# Designing a minibinder against PAI 1

The target is protease synthase and sporulation negative regulatory protein PAI 1 from Propionibacteriaceae, possibly a single domain of it. Every structure and binding outcome described here is a computational prediction, not a measurement.

Target sequence: MSESRVRAAQQSDVEALAALAAETFPMACPPEITDKDIAVFVETNLSPERFRAHLDAPLHAVLVHETDEGLDGYLLMMAGDDFLPDPSFGVTHLPAAYLSKCYVRLGSHGGAVSGALLDEAKRIAADDLHVASIWLNTSQDNIRARRFYEKHGFVRVGVKTMPVGDHVCDDYVYEHVLATS

Starting binder, 73 residues: MNWFERQIQAIVEAAQRHGEPTRAALYLLWQEVQEQAAERRPDEEDAARRSMSYEEFLAEYDRFKREAEAAAR

Folding the sequences together gives this model.
Amino acid sequence: MSESRVRAAQQSDVEALAALAAETFPMACPPEITDKDIAVFVETNLSPERFRAHLDAPLHAVLVHETDEGLDGYLLMMAGDDFLPDPSFGVTHLPAAYLSKCYVRLGSHGGAVSGALLDEAKRIAADDLHVASIWLNTSQDNIRARRFYEKHGFVRVGVKTMPVGDHVCDDYVYEHVLATS
Amino acid sequence: MNWFERQIQAIVEAAQRHGEPTRAALYLLWQEVQEQAAERRPDEEDAARRSMSYEEFLAEYDRFKREAEAAAR
Repeated sequence: MSESRVRAAQQSDVEALAALAAETFPMACPPEITDKDIAVFVETNLSPERFRAHLDAPLHAVLVHETDEGLDGYLLMMAGDDFLPDPSFGVTHLPAAYLSKCYVRLGSHGGAVSGALLDEAKRIAADDLHVASIWLNTSQDNIRARRFYEKHGFVRVGVKTMPVGDHVCDDYVYEHVLATS
Repeated sequence: MNWFERQIQAIVEAAQRHGEPTRAALYLLWQEVQEQAAERRPDEEDAARRSMSYEEFLAEYDRFKREAEAAAR
């Protein structure tokens, strides 16, 4: 078996992590997001400085999946009052941590990497962050993400309505209740 | 210039380098500004305002874009 593992990201990972995030972000973008949009977003939001800030925040968890060839997946989860869901979203087990990002490099054993990242995120949420649940939102059209989270114990509990330009877009909201209730 | 305006200015400057973002992307950018705002410690200078609505974000973005365009003449 090749040597690989999920672990907490360290300050020394920040450059590799930013590069991985820049590589994986376009894969998650809907078709209306252009290459110009991606460049602006990466420069302003997926920088080493942004990842340093997450690592310095005690209620944020940044996880990486490490292989002999480097990092091929990461997960970002945030707890704290600013990340509690609006009551209208349907999340009922509070406090809750927000799962912001879970991305894996194309060509990896993606489902296994994502699953390993998520298993460790659940442990951290329960044992270290002391939350009752993890919540997330994802596009209704993202069938792959929806199936993945449903397979891993997330239940669709509601909708987050978002104005995007002249349109209103609804994401599904998912909740995973942690066993230590 | 307050903390939120500085973030919006950075987005305008990135847009000058890479091209004008779509309105769909501006929503994503706004969400990230909200996340960054949450990372500030409450006792930091200029941290009292915790959020900016998407509507205000768009209005400020358009204002800063107009100012940047005027300055480029």

The site combines a helical surface of the target, including Asp37, Val40, Phe41, Glu43 and Arg50, with strands bearing His60, Lys101 and Met162 and a loop carrying Asp82 and Phe83. The binder meets it mainly through its first two helices. Each candidate makes swaps in the working design, the best so far, and is compared with it.

## L28M + Q36R

Both swaps lie in binder helix 2. Leu28 rests against target Ile33 and Phe41, while Gln36 hydrogen-bonds to target Asn45 and lies against target Arg50. The modelled interface improves, and both swaps carry forward.

Met28 additionally reaches target Phe25, probably because it is longer and unbranched. Arg36 keeps the earlier contacts and adds a hydrogen bond to the backbone of target Thr44, despite the like charge of nearby Arg50. Either swap could be responsible.

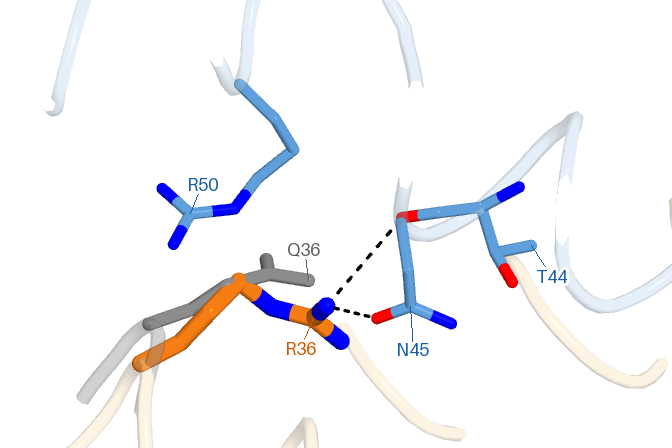
Q36R with target Thr44, Asn45 and Arg50, showing the old side chain in gray, the new in orange and target residues in blue. Throughout, dashed lines are the polar contacts of just the one model drawn; the text follows the consensus of the predictions, so the two can differ.

## A10S

Binder Ala10, in helix 1, only grazes target Thr44. Predicted affinity holds steady, and alanine stays. Serine is just as marginal, its hydroxyl finding no partner on the target.

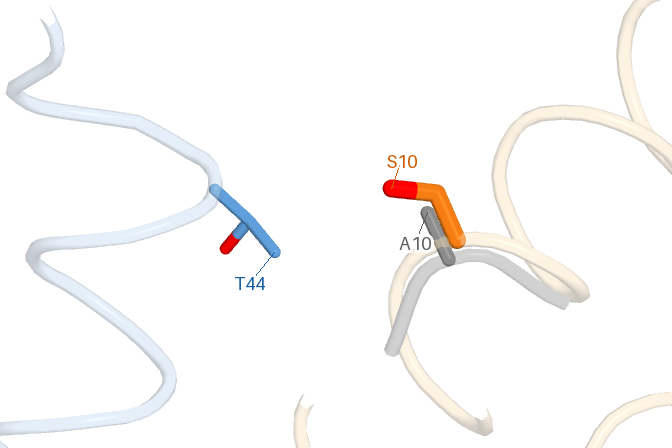
A10S beside target Thr44.

## P21N

Binder Pro21 sits in the loop between the first two helices, against target Val40. The modelled interface deteriorates sharply, so the swap is dropped.

The candidate cannot be placed reliably on the target, leaving no contacts to interpret. Proline may supply both a nonpolar surface and a rigid turn that asparagine cannot replace.

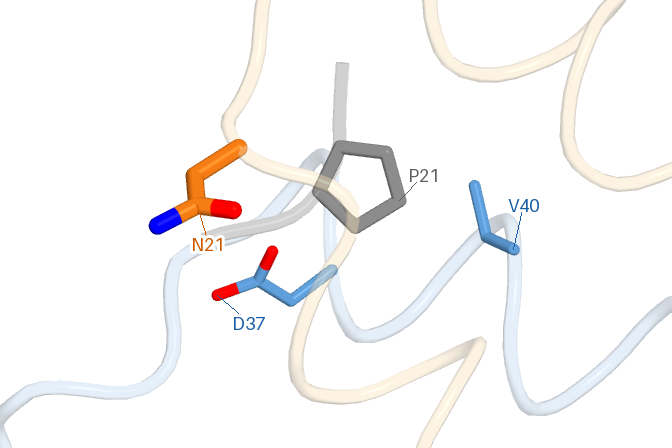
P21N laid onto the earlier design's pose, with target Asp37 and Val40.

## E35P

In helix 2, binder Glu35 lies against target Met78 and Phe83. The predicted effect is neutral, and glutamate remains.

Pro35 touches target Asp82 instead. Binder Arg36 loses its contacts with target Thr44, Asn45 and Arg50, while binder Ile11 gains one with Thr44. Proline usually strains a helix, and the contacts do not explain this tolerance.

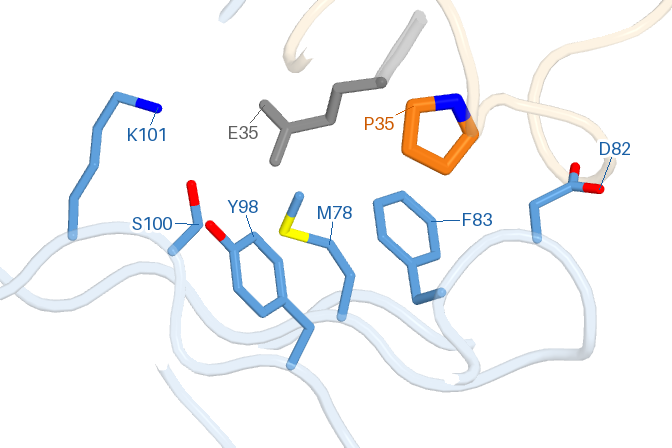
E35P among target Met78, Asp82, Phe83, Tyr98, Ser100 and Lys101.

## Q7E + A10L

In binder helix 1, Gln7 has no lasting target contact and Ala10 brushes target Thr44. Predicted affinity rises, and the pair joins the working design.

Glu7 forms a salt bridge with target Arg50, whereas Leu10 only skims Thr44 and Arg50. Binder Glu39 gives up its own bridge to Arg50 and shifts its hydrogen bond from target His54 to His60. Binder Arg36 loses its backbone bond to Thr44, while binder Ile11 and Glu35 gain packing. The new charge pair is a plausible cause, though neither swap is tested alone.

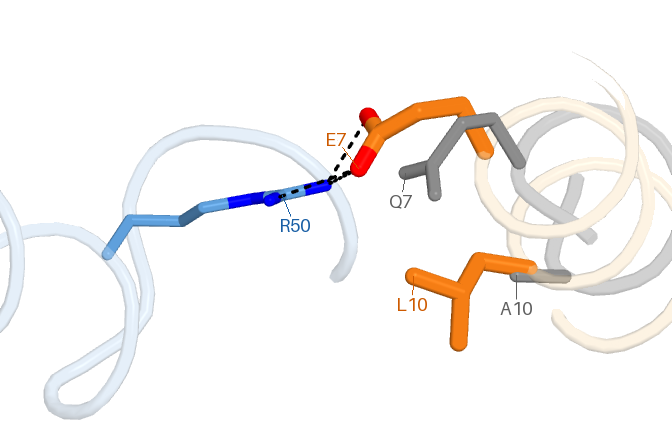
Q7E + A10L near target Arg50.

## E55D

Binder Glu55, in helix 3, makes no persistent contact with the target. Shortening it leaves the modelled interface about as good, and the swap is not kept.

Aspartate is equally unengaged. Elsewhere, binder Ile11 leaves target Thr44 and binder Glu35 loses its salt bridge to target Lys101, apparently at little cost.

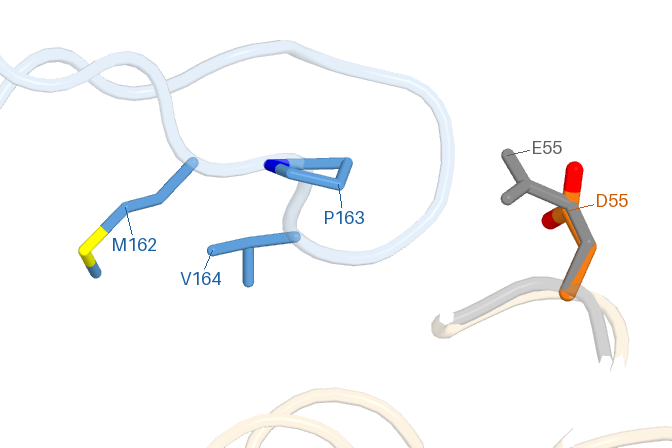
E55D with target Met162, Pro163 and Val164.

## R17Y + M28Q

Binder Arg17, in helix 1, forms a salt bridge with target Glu43, and binder Met28 nestles among target Phe25, Ile33 and Phe41. The pair is predicted to destabilize the complex severely and is discarded.

Tyr17 finds no stable partner, and Gln28 retains only Phe41. Binder Glu35 and Glu39 also lose contacts with target Tyr98 and His60, respectively. The missing charge pair and a polar amide in a hydrophobic patch could each contribute.

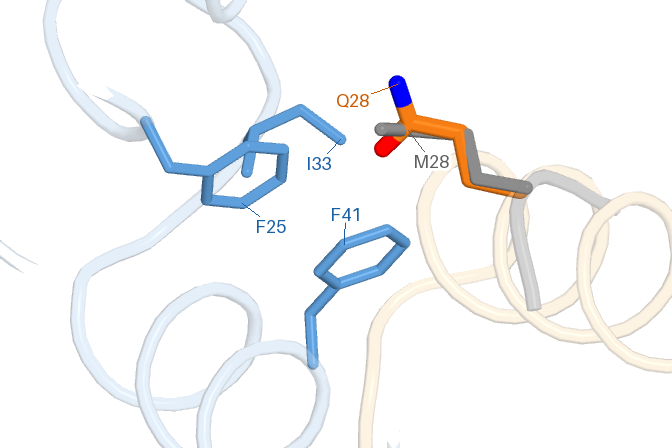
M28Q against target Phe25, Ile33 and Phe41.

## E39S

Binder Glu39, late in helix 2, hydrogen-bonds to target His60 and leans on target Phe83. The predicted effect is positive, and serine enters the working design.

Ser39 keeps both interactions, while binder Ile11 and Glu35 lose their packing with target Thr44 and Tyr98. The contacts therefore do not explain the gain. Perhaps a short, neutral side chain makes the same bond without having to confine a flexible, charged one.

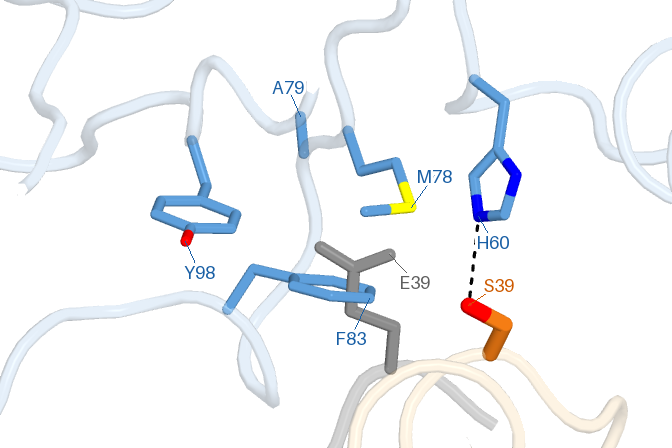
E39S with target His60, Met78, Ala79, Phe83 and Tyr98.

## H18W

Binder His18, in helix 1, covers target Ala39 and Val40 and hydrogen-bonds to target Glu43. Predicted affinity is essentially unchanged, so histidine stays. Tryptophan reproduces these contacts, suggesting that either ring with a hydrogen-bond donor serves.

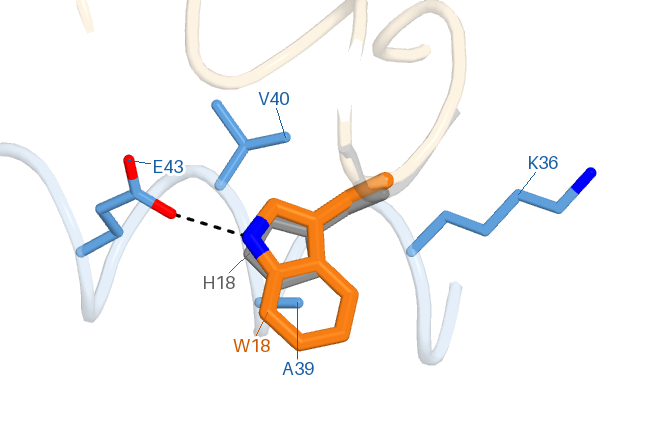
H18W with target Lys36, Ala39, Val40 and Glu43.

## R36Q + S39G

Binder Arg36 bonds to target Asn45 and lies along target Arg50, while binder Ser39 engages target His60 and Phe83. The modelled interface deteriorates, and neither swap is retained.

Gln36 still touches Arg50 but bonds to target His54 instead of Asn45. Gly39 only brushes target Ala57, His60 and Phe83. The lost hydrogen bonds may matter, as may glycine's tendency to loosen helices.

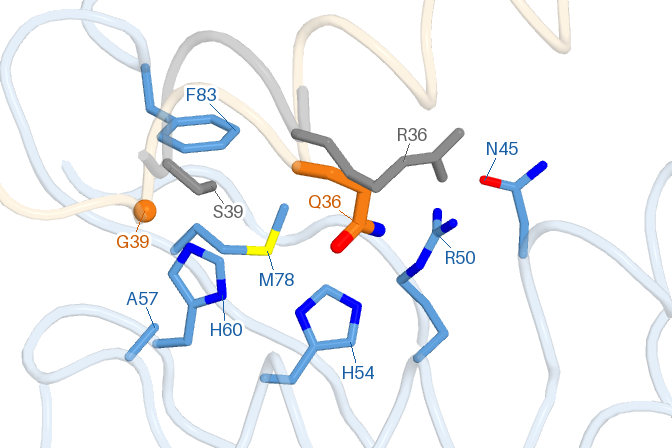
R36Q + S39G with target Asn45, Arg50, His54, Ala57, His60, Met78 and Phe83.

## L29V

Binder Leu29, in helix 2, sits against target Val40 and Phe41. The swap has no appreciable predicted effect, and leucine remains. The shorter valine keeps only Phe41, so this position's contact with Val40 seems dispensable.

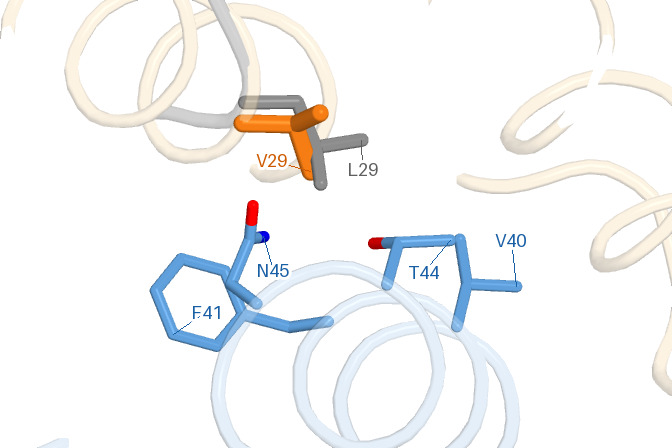
L29V with target Val40, Phe41, Thr44 and Asn45.

## M28L + R36Q

These swaps restore the starting residues in place of binder Met28, which touches target Phe25, Ile33 and Phe41, and binder Arg36, which engages target Asn45 and Arg50. Predicted affinity falls, and the working design stands.

Leu28 no longer reaches Phe25, and Gln36 lacks the Asn45 bond. This supports the methionine and arginine pair without separating their contributions.

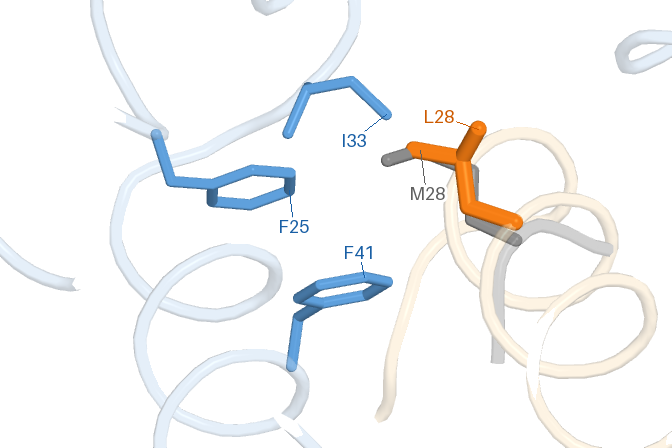
M28L against target Phe25, Ile33 and Phe41.

## A25I + Y27R

Early in binder helix 2, Ala25 touches target Asp37 and Tyr27 lies over target Met162 and Val164. The modelled interface is neither better nor worse, and the pair is set aside.

Ile25 adds target Ile33 and Phe41, but binder Met28 loses Ile33, and Arg27 keeps only Met162. The gains and losses may cancel.

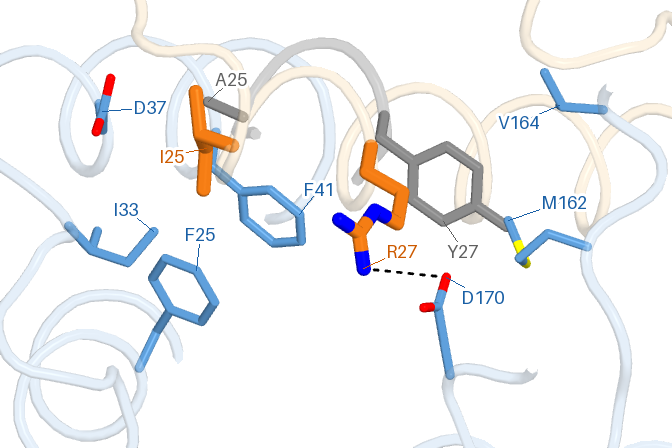
A25I + Y27R with target Phe25, Ile33, Asp37, Phe41, Met162, Val164 and Asp170.

## R17N + W30L

Binder Arg17 pairs with target Glu43, and binder Trp30, in helix 2, rests on target Met162. The predicted effect is strongly negative, so both original residues stay.

Asn17 offers Glu43 a hydrogen bond but no opposite charge, and Leu30 has no steady contact. Binder Ser39 also leaves target Phe83, although binder Glu35 and Pro42 gain packing. Both candidates lacking Arg17 fare much worse, which suggests its salt bridge matters, but each carries a second swap.

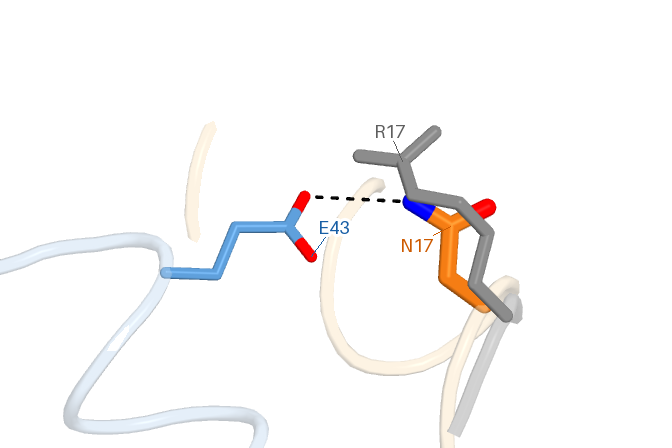
R17N beside target Glu43.

## E7G + L29I

Binder Glu7 bridges to target Arg50, and binder Leu29 contacts target Val40 and Phe41. Predicted affinity falls steeply, and the swaps are dropped.

Gly7 loses the bridge, Ile29 keeps only Phe41, and binder Ser39 loses its bond to target His60. Because valine at binder position 29 gives up the same Val40 contact harmlessly, E7G is the likelier cause, through lost charge or a less stable helix.

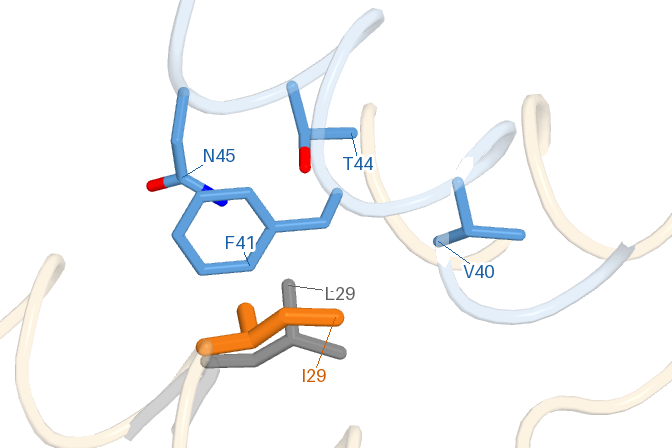
L29I with target Val40, Phe41, Thr44 and Asn45.

## A14P

Binder Ala14, in helix 1, faces target Val40 and Glu43. Predicted affinity stays level, and alanine is retained. Proline keeps both contacts and adds target Thr44, which may offset the strain it places on the helix.

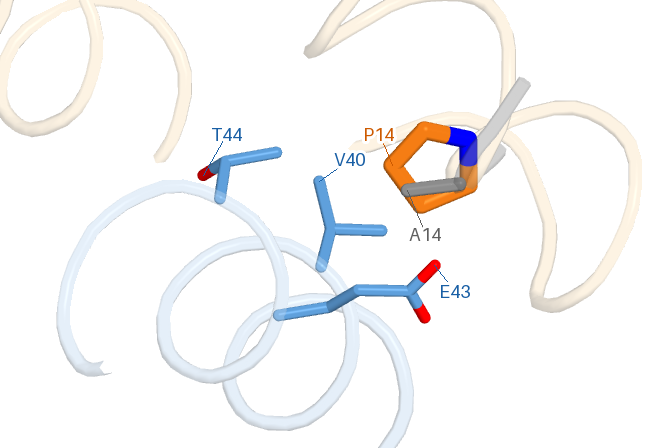
A14P with target Val40, Glu43 and Thr44.

## M28Y + E32Y

Binder Met28 occupies the patch of target Phe25, Ile33 and Phe41. A helical turn away, binder Glu32 touches target Phe41 and Asn45 and pairs with target Lys101. The swaps are predicted to destabilize the complex and are not adopted.

Tyr28 keeps Ile33 but exchanges both phenylalanines for target Val164. Tyr32 retains its packing and hydrogen-bonds to Lys101 in place of the salt bridge. Binder Glu35 also loses its bonds to target Ser100 and Lys101, and binder Ser39 leaves target Phe83. A poorer fit and an uncompensated lysine charge are both plausible causes.

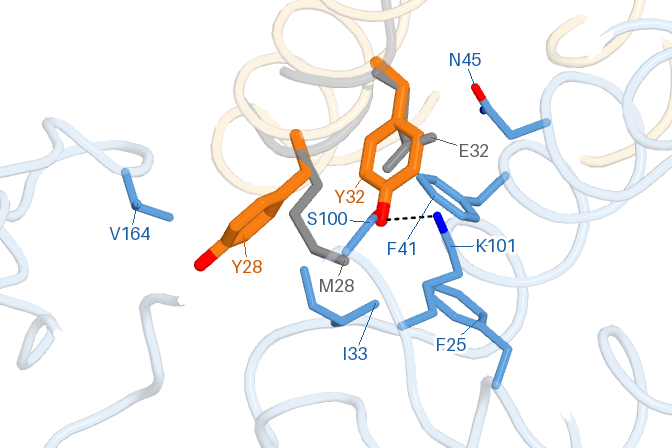
M28Y + E32Y with target Phe25, Ile33, Phe41, Asn45, Ser100, Lys101 and Val164.

## The resulting design

The best design carries Q7E + A10L + L28M + Q36R + E39S. Its interface is confidently modelled, and its predicted binding is far better than the starting binder's.

Final sequence: MNWFEREIQLIVEAAQRHGEPTRAALYMLWQEVQERAASRRPDEEDAARRSMSYEEFLAEYDRFKREAEAAAR

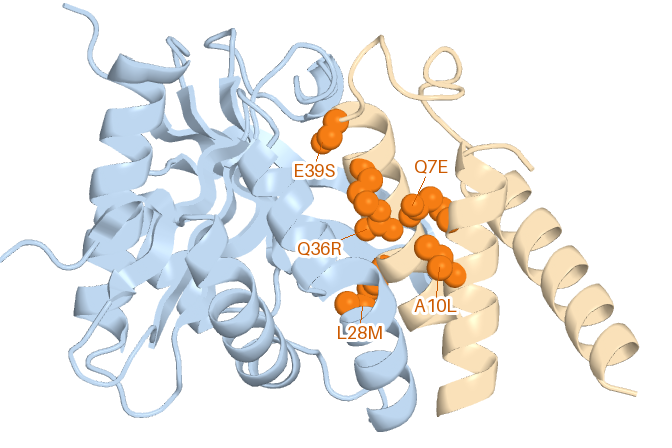
The final complex, with the target in pale blue, the binder in pale orange and side chains that differ from the start as orange spheres.

## What the predictions favor

The models favor a hydrophobic center ringed by complementary charges. Binder position 28 suits a flexible, nonpolar methionine reaching target Phe25, Ile33 and Phe41, with leucine or valine beside it at 29. Binder Pro21 covers target Val40, Thr22 hydrogen-bonds to target Asp37, and Tyr27 and Trp30 cover target Met162.

Around this center, they favor binder Glu7 opposite target Arg50, binder Arg17 opposite target Glu43, and binder Glu32 near target Lys101. Binder position 36 suits an arginine bonding to target Asn45, and position 39 a small, neutral serine bonding to target His60. Of these preferences, only Pro21 and Ser39 rest on single swaps; the others come from paired swaps or modelled contacts.

The predictions argue against asparagine at binder position 21 and, less directly, against removing the charges at 7, 17 or 32, placing glutamine or tyrosine at 28, or shrinking 39 to glycine. Positions 10, 14, 18, 35 and 55 tolerate the single swaps tried, but an added contact or a larger side chain does not by itself raise predicted affinity.